User: What chemical problem does this site on a bacterial cupin domain-containing protein pose for a minibinder?

Expert: It mixes proline-rich loops and aromatic rings with charged side chains of both signs. A binder has to cover the nonpolar patches while giving partners to the polar groups it takes out of water.

User: Here are the sequences.

Target: MIIKGGELPASGGRKPYPIEGRQVPIQHFVVRVTTPDNPFPPHKHEQGELWYIIEGQAIVTLDGQDHLVEAGDLIVLEPWVEHGLRAEGQVTWICMG

Starting binder: GNYTLASLLEFEADAKRLAEKLFPILEANRKGLTPGAQRKIRRVLEAFVRRARALGMSSYDIREAFWGALGALRDLASDRDQRIAHRVLEEVMR

Here is the predicted structure of the unmutated complex.
């Protein structure tokens, strides 16, 4: 199965890929574009996630500490780690888990 | 999941209304979520989840909107009460 990203709708800086219920190791995959207008405020939850930076730079907050991240970086979010993302320019990234 | 622009926009609107509906429950229960408050939260979440599924949203989409709503209301609920509300969401989603 191939999902064509160019045929998917996007809104609010998110393009969700319809993979829920597929027999693969993850149940969500979302391409995101973040600018100063739509930051991802810090929050925490039980479900672990992976964030991968495709292009640009971002500031990722992990348990209250800020980290500069850039294209090629992987952010590993274990359960209950507080996490947020913001950008002063534009960053394109993937959220999956 | 069948994502359309219309379904994404409707879900975004529903997510904003979720925060608005949770606000009075959390405000009235600043000292901690009673069983009665938890039942009110459950009813709100049941309606939200039912509509989100009808719009074709994934379980991840639903959880993200829930955490976004609680983030907007973080001054009204302790970490413990947020975890309780999350357990209610997960029960509703089963």
């Amino acid at each position: 199965m191939i999902i064509k990203g160019g045929e998917l709708p996007a809104s609010g800086g998110r393009k969700p890929y319809p993979i829920e219920g597929r027999q693969v190791p993850i149940q969500h995959f979302v391409v995101r574009v973040t600018t100063p207008d739509n930051p991802f405020p810090p929050h925490k939850h039980e479900q672990g996630e992976l964030w991968y930076i495709i292009e640009g730079q971002a500031i990722v907050t992990l348990d209250g500490q800020d980290h500069l991240v850039e294209a090629g970086d992987l952010i590993v979010l274990e359960p209950w780690v507080e996490h947020g993302l913001r950008a002063e320019g534009q960053v394109t990234w993937i959220c999956m888990g | 999941g069948n994502y359309t622009l219309a379904s994404l926009l409707e879900f975004e609107a529903d997510a904003k209304r979720l925060a608005e509906k949770l606000f009075p429950i959390l405000e009235a229960n600043r000292k901690g979520l009673t069983p009665g408050a938890q039942r009110k939260i459950r009813r709100v979440l049941e309606a939200f989840v039912r509509r989100a599924r009808a719009l074709g949203m994934s379980s991840y989409d639903i959880r993200e909107a829930f955490w976004g709503a609680l983030g907007a209301l973080r001054d009204l609920a302790s970490d413990r009460d947020q975890r309780i509300a999350h357990r209610v969401l997960e029960e509703v989603m089963r």

How does the binder sit?

Expert: Its opening loop and helix 1 lie along the target's Pro9 to Pro18 stretch. Helix 3 crosses strands bearing the target's Arg14 and Arg32, and helix 4 reaches the target's Lys44. All structures and outcomes here are computed, and no binder has been made or tested. Each variant is compared with the incumbent, the best design so far.

User: What happens with Tyr3Phe and Ser59Asn together?

Expert: The variant ranks far lower. In the starting binder, Tyr3 rests against the target's Pro9, Pro16 and Pro18, while Ser59 hydrogen bonds to the target's Glu20. The variant cannot be placed reliably, so its contacts are unknown. Either the missing hydroxyl at 3 or the bulkier amide at 59 could be responsible.

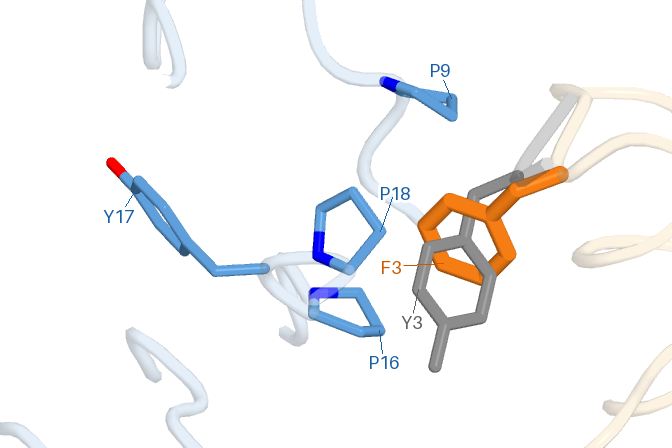
Tyr3Phe near the target's Pro9, Pro16, Tyr17 and Pro18, with the old side chain gray, the new one orange and target residues blue. In every panel, a dashed line is a polar contact in that particular model; the description keeps to bonds found in a majority of the models.

User: What about Lys16Ala in helix 1?

Expert: It ranks about the same, and the starting design remains the incumbent. Neither lysine nor alanine makes lasting contact with the target, so this charge appears dispensable.

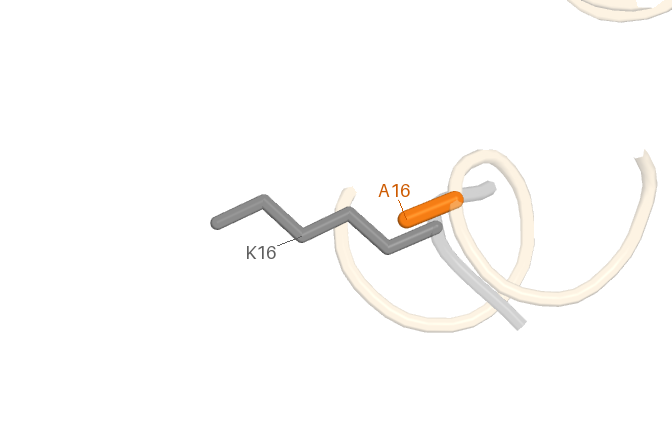
Lys16Ala, with no target residue close enough to draw.

User: And Leu9Val in the same helix?

Expert: The ranking is essentially unchanged, and leucine stays. Both side chains only graze the target's Ser11, so the shorter one has little contact to lose.

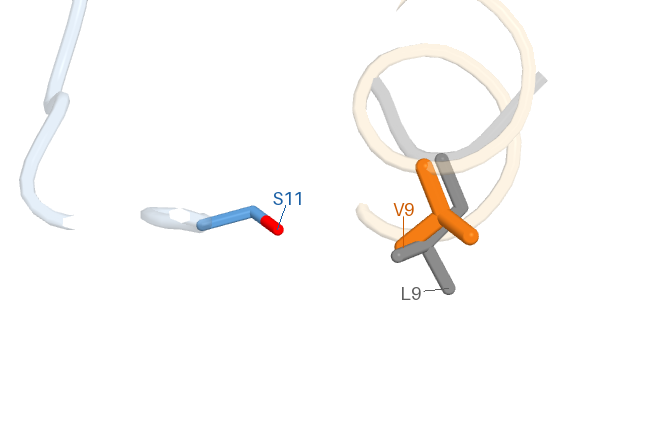
Leu9Val beside the target's Ser11.

User: How does Glu12Thr fare?

Expert: It ranks lower. The binder's Glu12 reaches from helix 1 to hydrogen bond with the target's Ser11, and with threonine the binding arrangement is uncertain. Threonine can hydrogen bond too, but it is neutral and may be too short to span the gap.

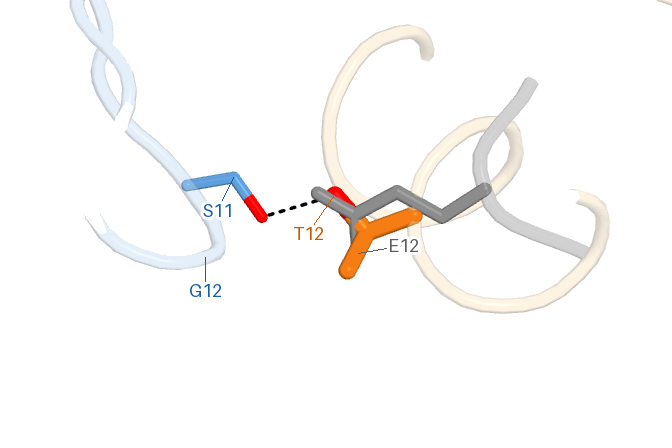
Glu12Thr near the target's Ser11 and Gly12.

User: What does Asp61Ala do in helix 3?

Expert: This variant ranks far lower. The binder's Asp61 forms a salt bridge with the target's Arg14, and the alanine version finds no dependable placement. A methyl group offers arginine neither charge nor a hydrogen bond acceptor, which plausibly explains the drop.

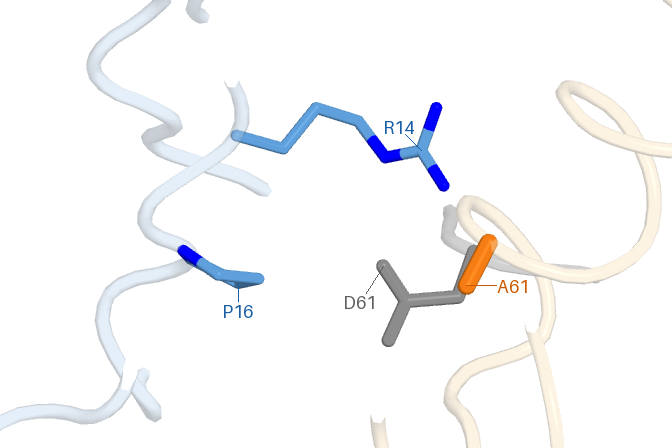
Asp61Ala near the target's Arg14 and Pro16.

User: And Asp61Asn?

Expert: Asparagine ranks lower than aspartate. The salt bridge gives way to glancing contact with the target's Arg14 and Pro16. The binder's Tyr3 also loses the target's Pro18, and its Leu8 loses Pro9 and Pro16.

Elsewhere, the binder's Trp67 meets the target's Gln47, its Arg74 pairs with the target's Glu82, and its His86 hydrogen bonds to the target's Lys44 backbone. These gains do not compensate, suggesting that aspartate's shape without its charge is insufficient.

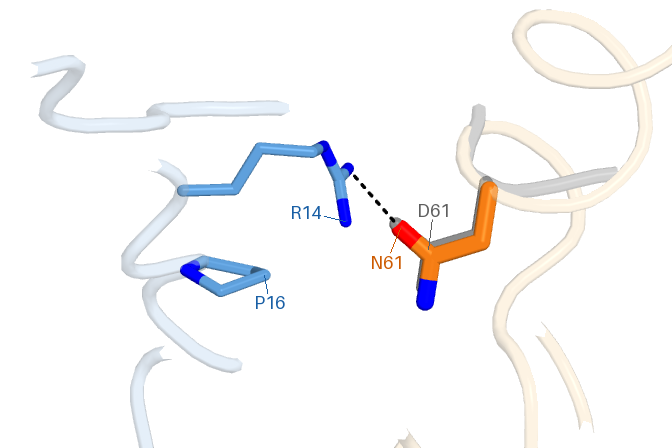
Asp61Asn near the target's Arg14 and Pro16.

User: What comes of Leu5Ile with Glu12Gln?

Expert: The pair ranks far lower. In the incumbent, Leu5 brushes the target's Pro9, Ala10 and Ser11, and Glu12 bonds to that serine. The variant has no trustworthy bound structure. Isoleucine branches close to the helix backbone and glutamine removes a charge, but their effects cannot be separated here.

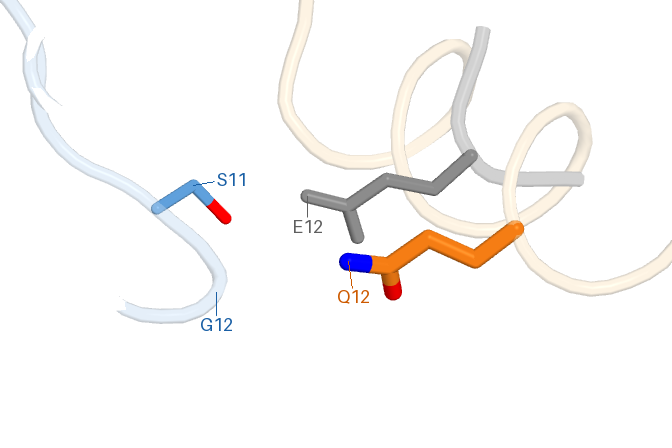
Glu12Gln near the target's Ser11 and Gly12.

User: How about Arg63His in helix 3?

Expert: It ranks level with the incumbent, which keeps its place. The binder's arginine only skims the target's Gln47, and histidine makes no persistent contact. The binder's Glu12 gains a hydrogen bond to the target's Gly12 backbone, without evident benefit. Position 63 seems peripheral.

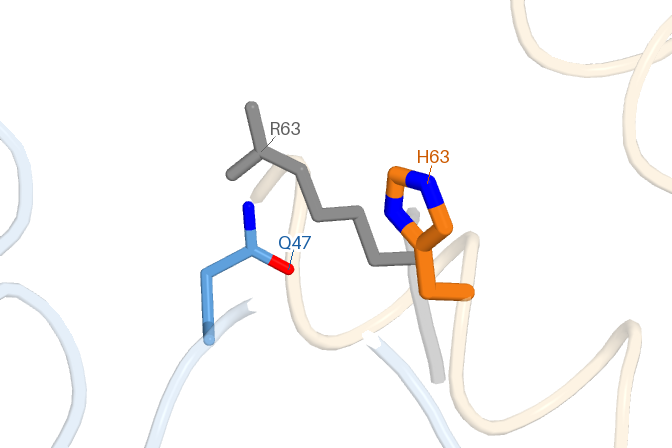
Arg63His near the target's Gln47.

User: What does Asp61Glu give?

Expert: A variant that ranks lower. Glutamate keeps the charge but loses the salt bridge to the target's Arg14, and only brushes its Pro16. The binder's Tyr3 loses the target's Pro18, while its Glu12 gains a bond to the target's Gly12 backbone. The extra methylene probably misplaces the carboxylate. Taken with alanine and asparagine, this suggests that both charge and length matter.

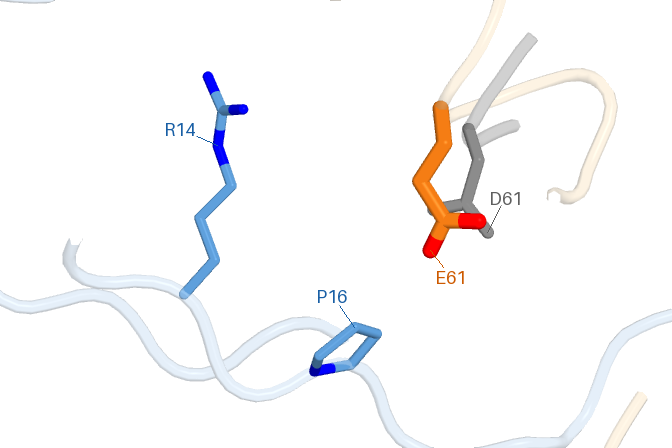
Asp61Glu near the target's Arg14 and Pro16.

User: And Leu5Gln with Glu12Trp?

Expert: Together they rank far lower. The prediction settles on no clear arrangement, so the fate of Leu5's light contacts and Glu12's bond to the target's Ser11 is unknown. A polar group at 5 or a bulky ring at 12 could each disturb how helix 1 meets this loop.

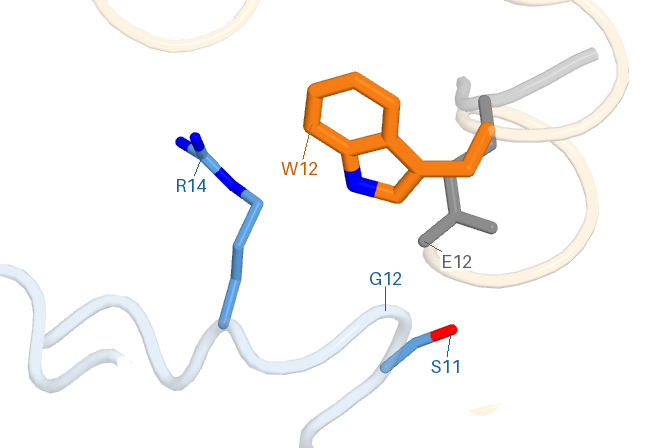
Glu12Trp near the target's Ser11, Gly12 and Arg14.

User: What about Tyr3Ile with Thr4Phe?

Expert: That combination ranks far lower. The binder's Tyr3 covers the target's prolines and its Thr4 grazes Pro9, whereas the variant's position is unresolved. Flat aromatic rings stack well on proline, so isoleucine may fit poorly, but the added bulk at 4 could also be the cause.

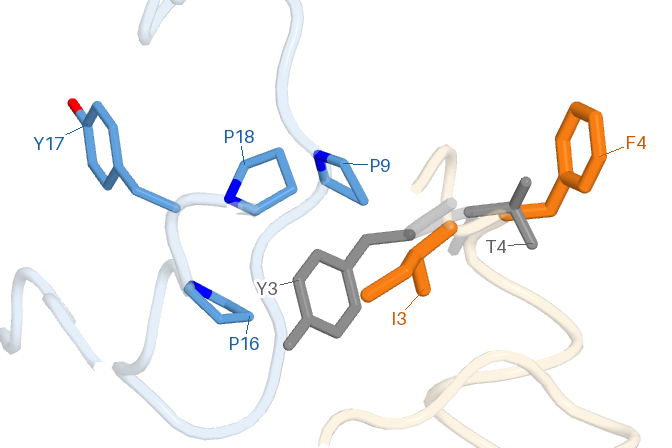
Tyr3Ile and Thr4Phe near the target's Pro9, Pro16, Tyr17 and Pro18.

User: How does Gly68Leu in helix 3 do?

Expert: It ranks higher and becomes the incumbent. Glycine makes no lasting contact, while leucine nestles against the target's Phe40, Pro41 and His43, although the binder's Tyr60 loses touch with the target's Val30. Covering those rings probably buries useful nonpolar surface, and leucine also favors a helix more than glycine does.

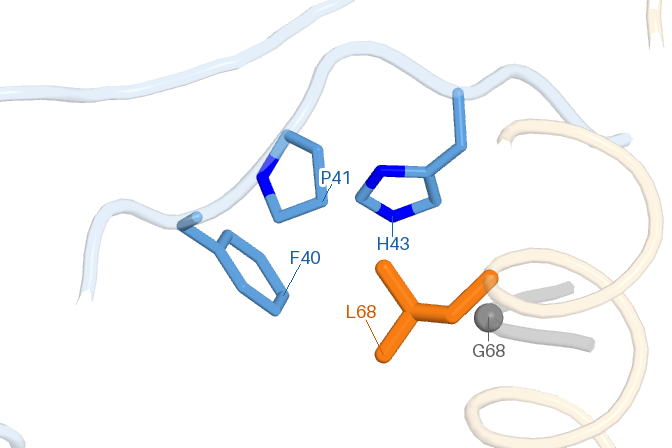
Gly68Leu beside the target's Phe40, Pro41 and His43.

User: With Leu68 in place, what do Leu8Met and Ala19Glu do?

Expert: This variant ranks far higher, and both substitutions carry forward. The binder's Met8 lies against the target's Pro9, Ala10, Ser11 and Pro16, just as leucine does. Position 19, also in helix 1, stays clear of the target with either residue.

Farther away, the binder's Trp67 exchanges the target's Trp80 for Gln47. The binder's His86 gains a hydrogen bond to the target's Lys44 backbone and settles against its His45. Flexible methionine might fit the loop better, or glutamate might stabilize the binder, but the local contacts do not explain the gain and neither substitution can be credited alone.

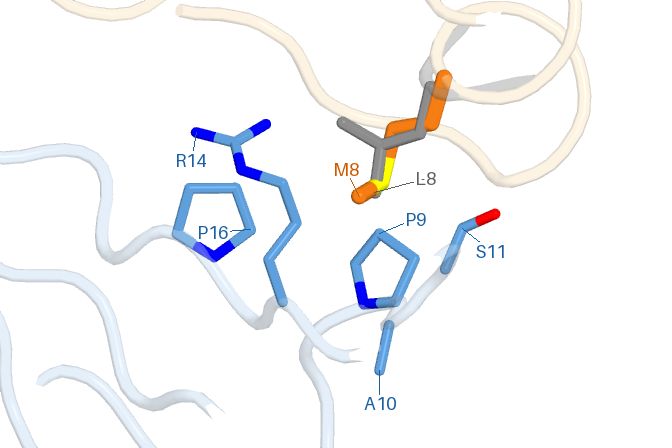
Leu8Met among the target's Pro9, Ala10, Ser11, Arg14 and Pro16.

User: What about Pro35Leu in helix 2?

Expert: The two designs rank about equally, so proline stays. Neither residue engages the target, and any change in backbone flexibility seems to matter little.

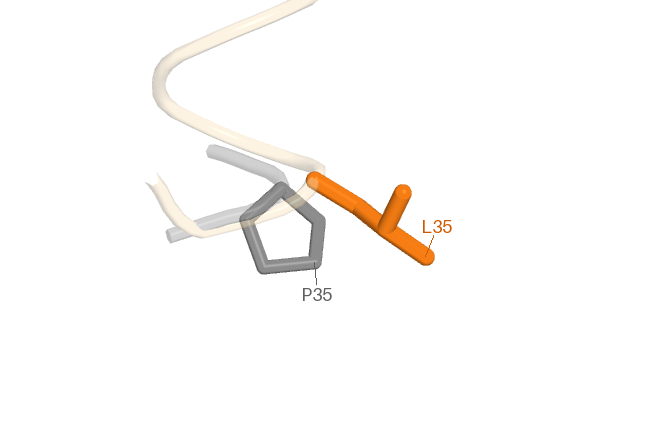
Pro35Leu, with no target residue close enough to draw.

User: And Met8Tyr?

Expert: Tyrosine ranks lower. Of methionine's partners on the target, it keeps only Ser11. The binder also loses close packing between its Tyr3 and the target's Pro18, its Glu12 and the target's Ser11, and its Ser58 and the target's Glu20. The rigid ring probably cannot settle where leucine and methionine do, and so shifts its neighbors.

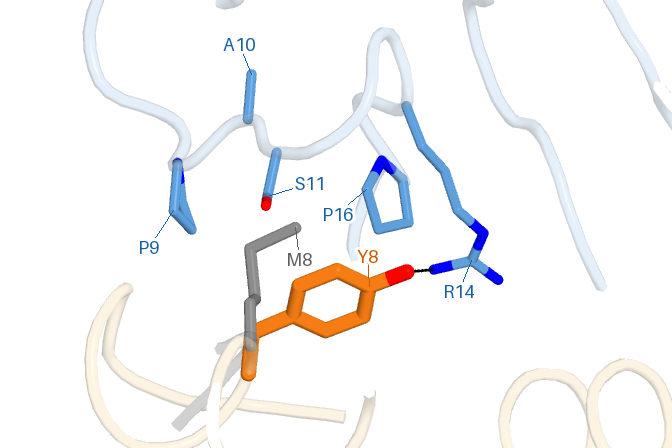
Met8Tyr among the target's Pro9, Ala10, Ser11, Arg14 and Pro16.

User: What happens with Tyr3Phe and Gln82Leu?

Expert: They rank far lower than the incumbent. The binder's Phe3 keeps the target's Pro9 and Pro16 but loses Pro18. In helix 4, Gln82 lightly touches the target's Lys44, and leucine gives that up. The binder's His86 loses the target's Lys44 backbone and His45, and its Trp67 moves from the target's Gln47 back to Trp80. Both ends of the interface change, so the cost cannot be assigned to either substitution.

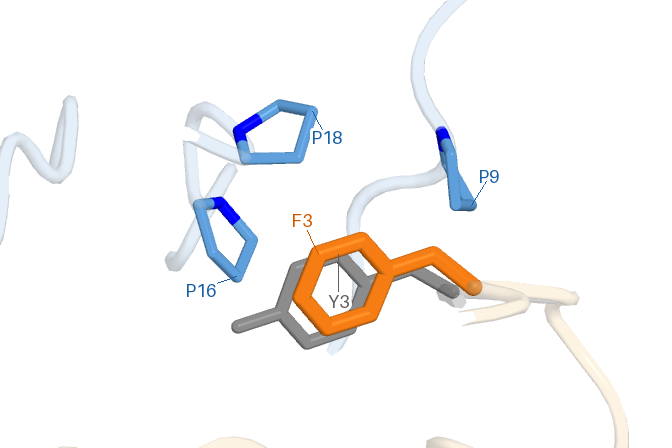
Tyr3Phe near the target's Pro9, Pro16 and Pro18.

User: How does Glu12Gln do by itself?

Expert: It ranks lower, so glutamate stays. Glutamine preserves the hydrogen bond to the target's Ser11 but loses the close packing glutamate has there in the incumbent. A neutral amide is generally a weaker acceptor than a carboxylate, so the charge may matter, as it may for threonine.

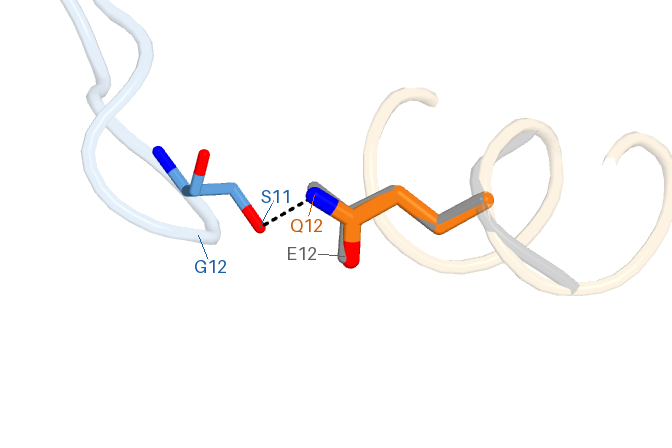
Glu12Gln near the target's Ser11 and Gly12.

User: Which design is best overall?

Expert: The one carrying Leu8Met, Ala19Glu and Gly68Leu. It ranks far higher than the start, and its interface is predicted with confidence.

Final binder: GNYTLASMLEFEADAKRLEEKLFPILEANRKGLTPGAQRKIRRVLEAFVRRARALGMSSYDIREAFWLALGALRDLASDRDQRIAHRVLEEVMR

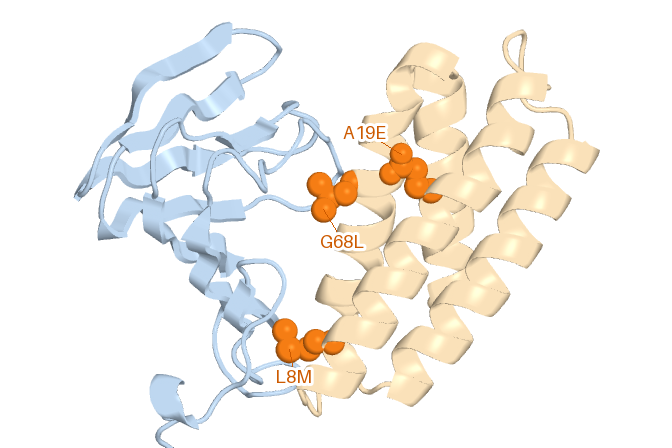
The whole final complex, with the target pale blue, the binder pale orange and side chains that differ from the start as orange spheres.

User: What does this target want from a binder?

Expert: The predictions favor precisely placed acids alongside well-fitted nonpolar side chains. The binder needs aspartate at 61 for the target's Arg14, and does best with glutamate at 12 for the target's Ser11. Leucine at 68 covers the target's Phe40 and His43. Position 8 suits an aliphatic or flexible nonpolar chain, leucine or methionine, against the target's Pro9 to Ser11 and Pro16. Tyr3 on the target's prolines and Ser59 at its Glu20 look worth keeping, though they change only in paired substitutions.

Other contacts in the final model are never varied, so their importance is inferred. The binder's Glu64 pairs with the target's Arg14 and Arg32, its Asp79 with Lys44, and its Arg74 with Glu82. The binder's Tyr60 lies against the target's His28 and Val30 and bonds to Glu49, while its Trp67 and His86 meet the target's loop around His45.

Binder positions 9, 16, 35 and 63 tolerate the substitutions tried, without gain. The predictions disfavor neutralizing either acid at 12 or 61, lengthening the one at 61, and putting a bulky ring at 8.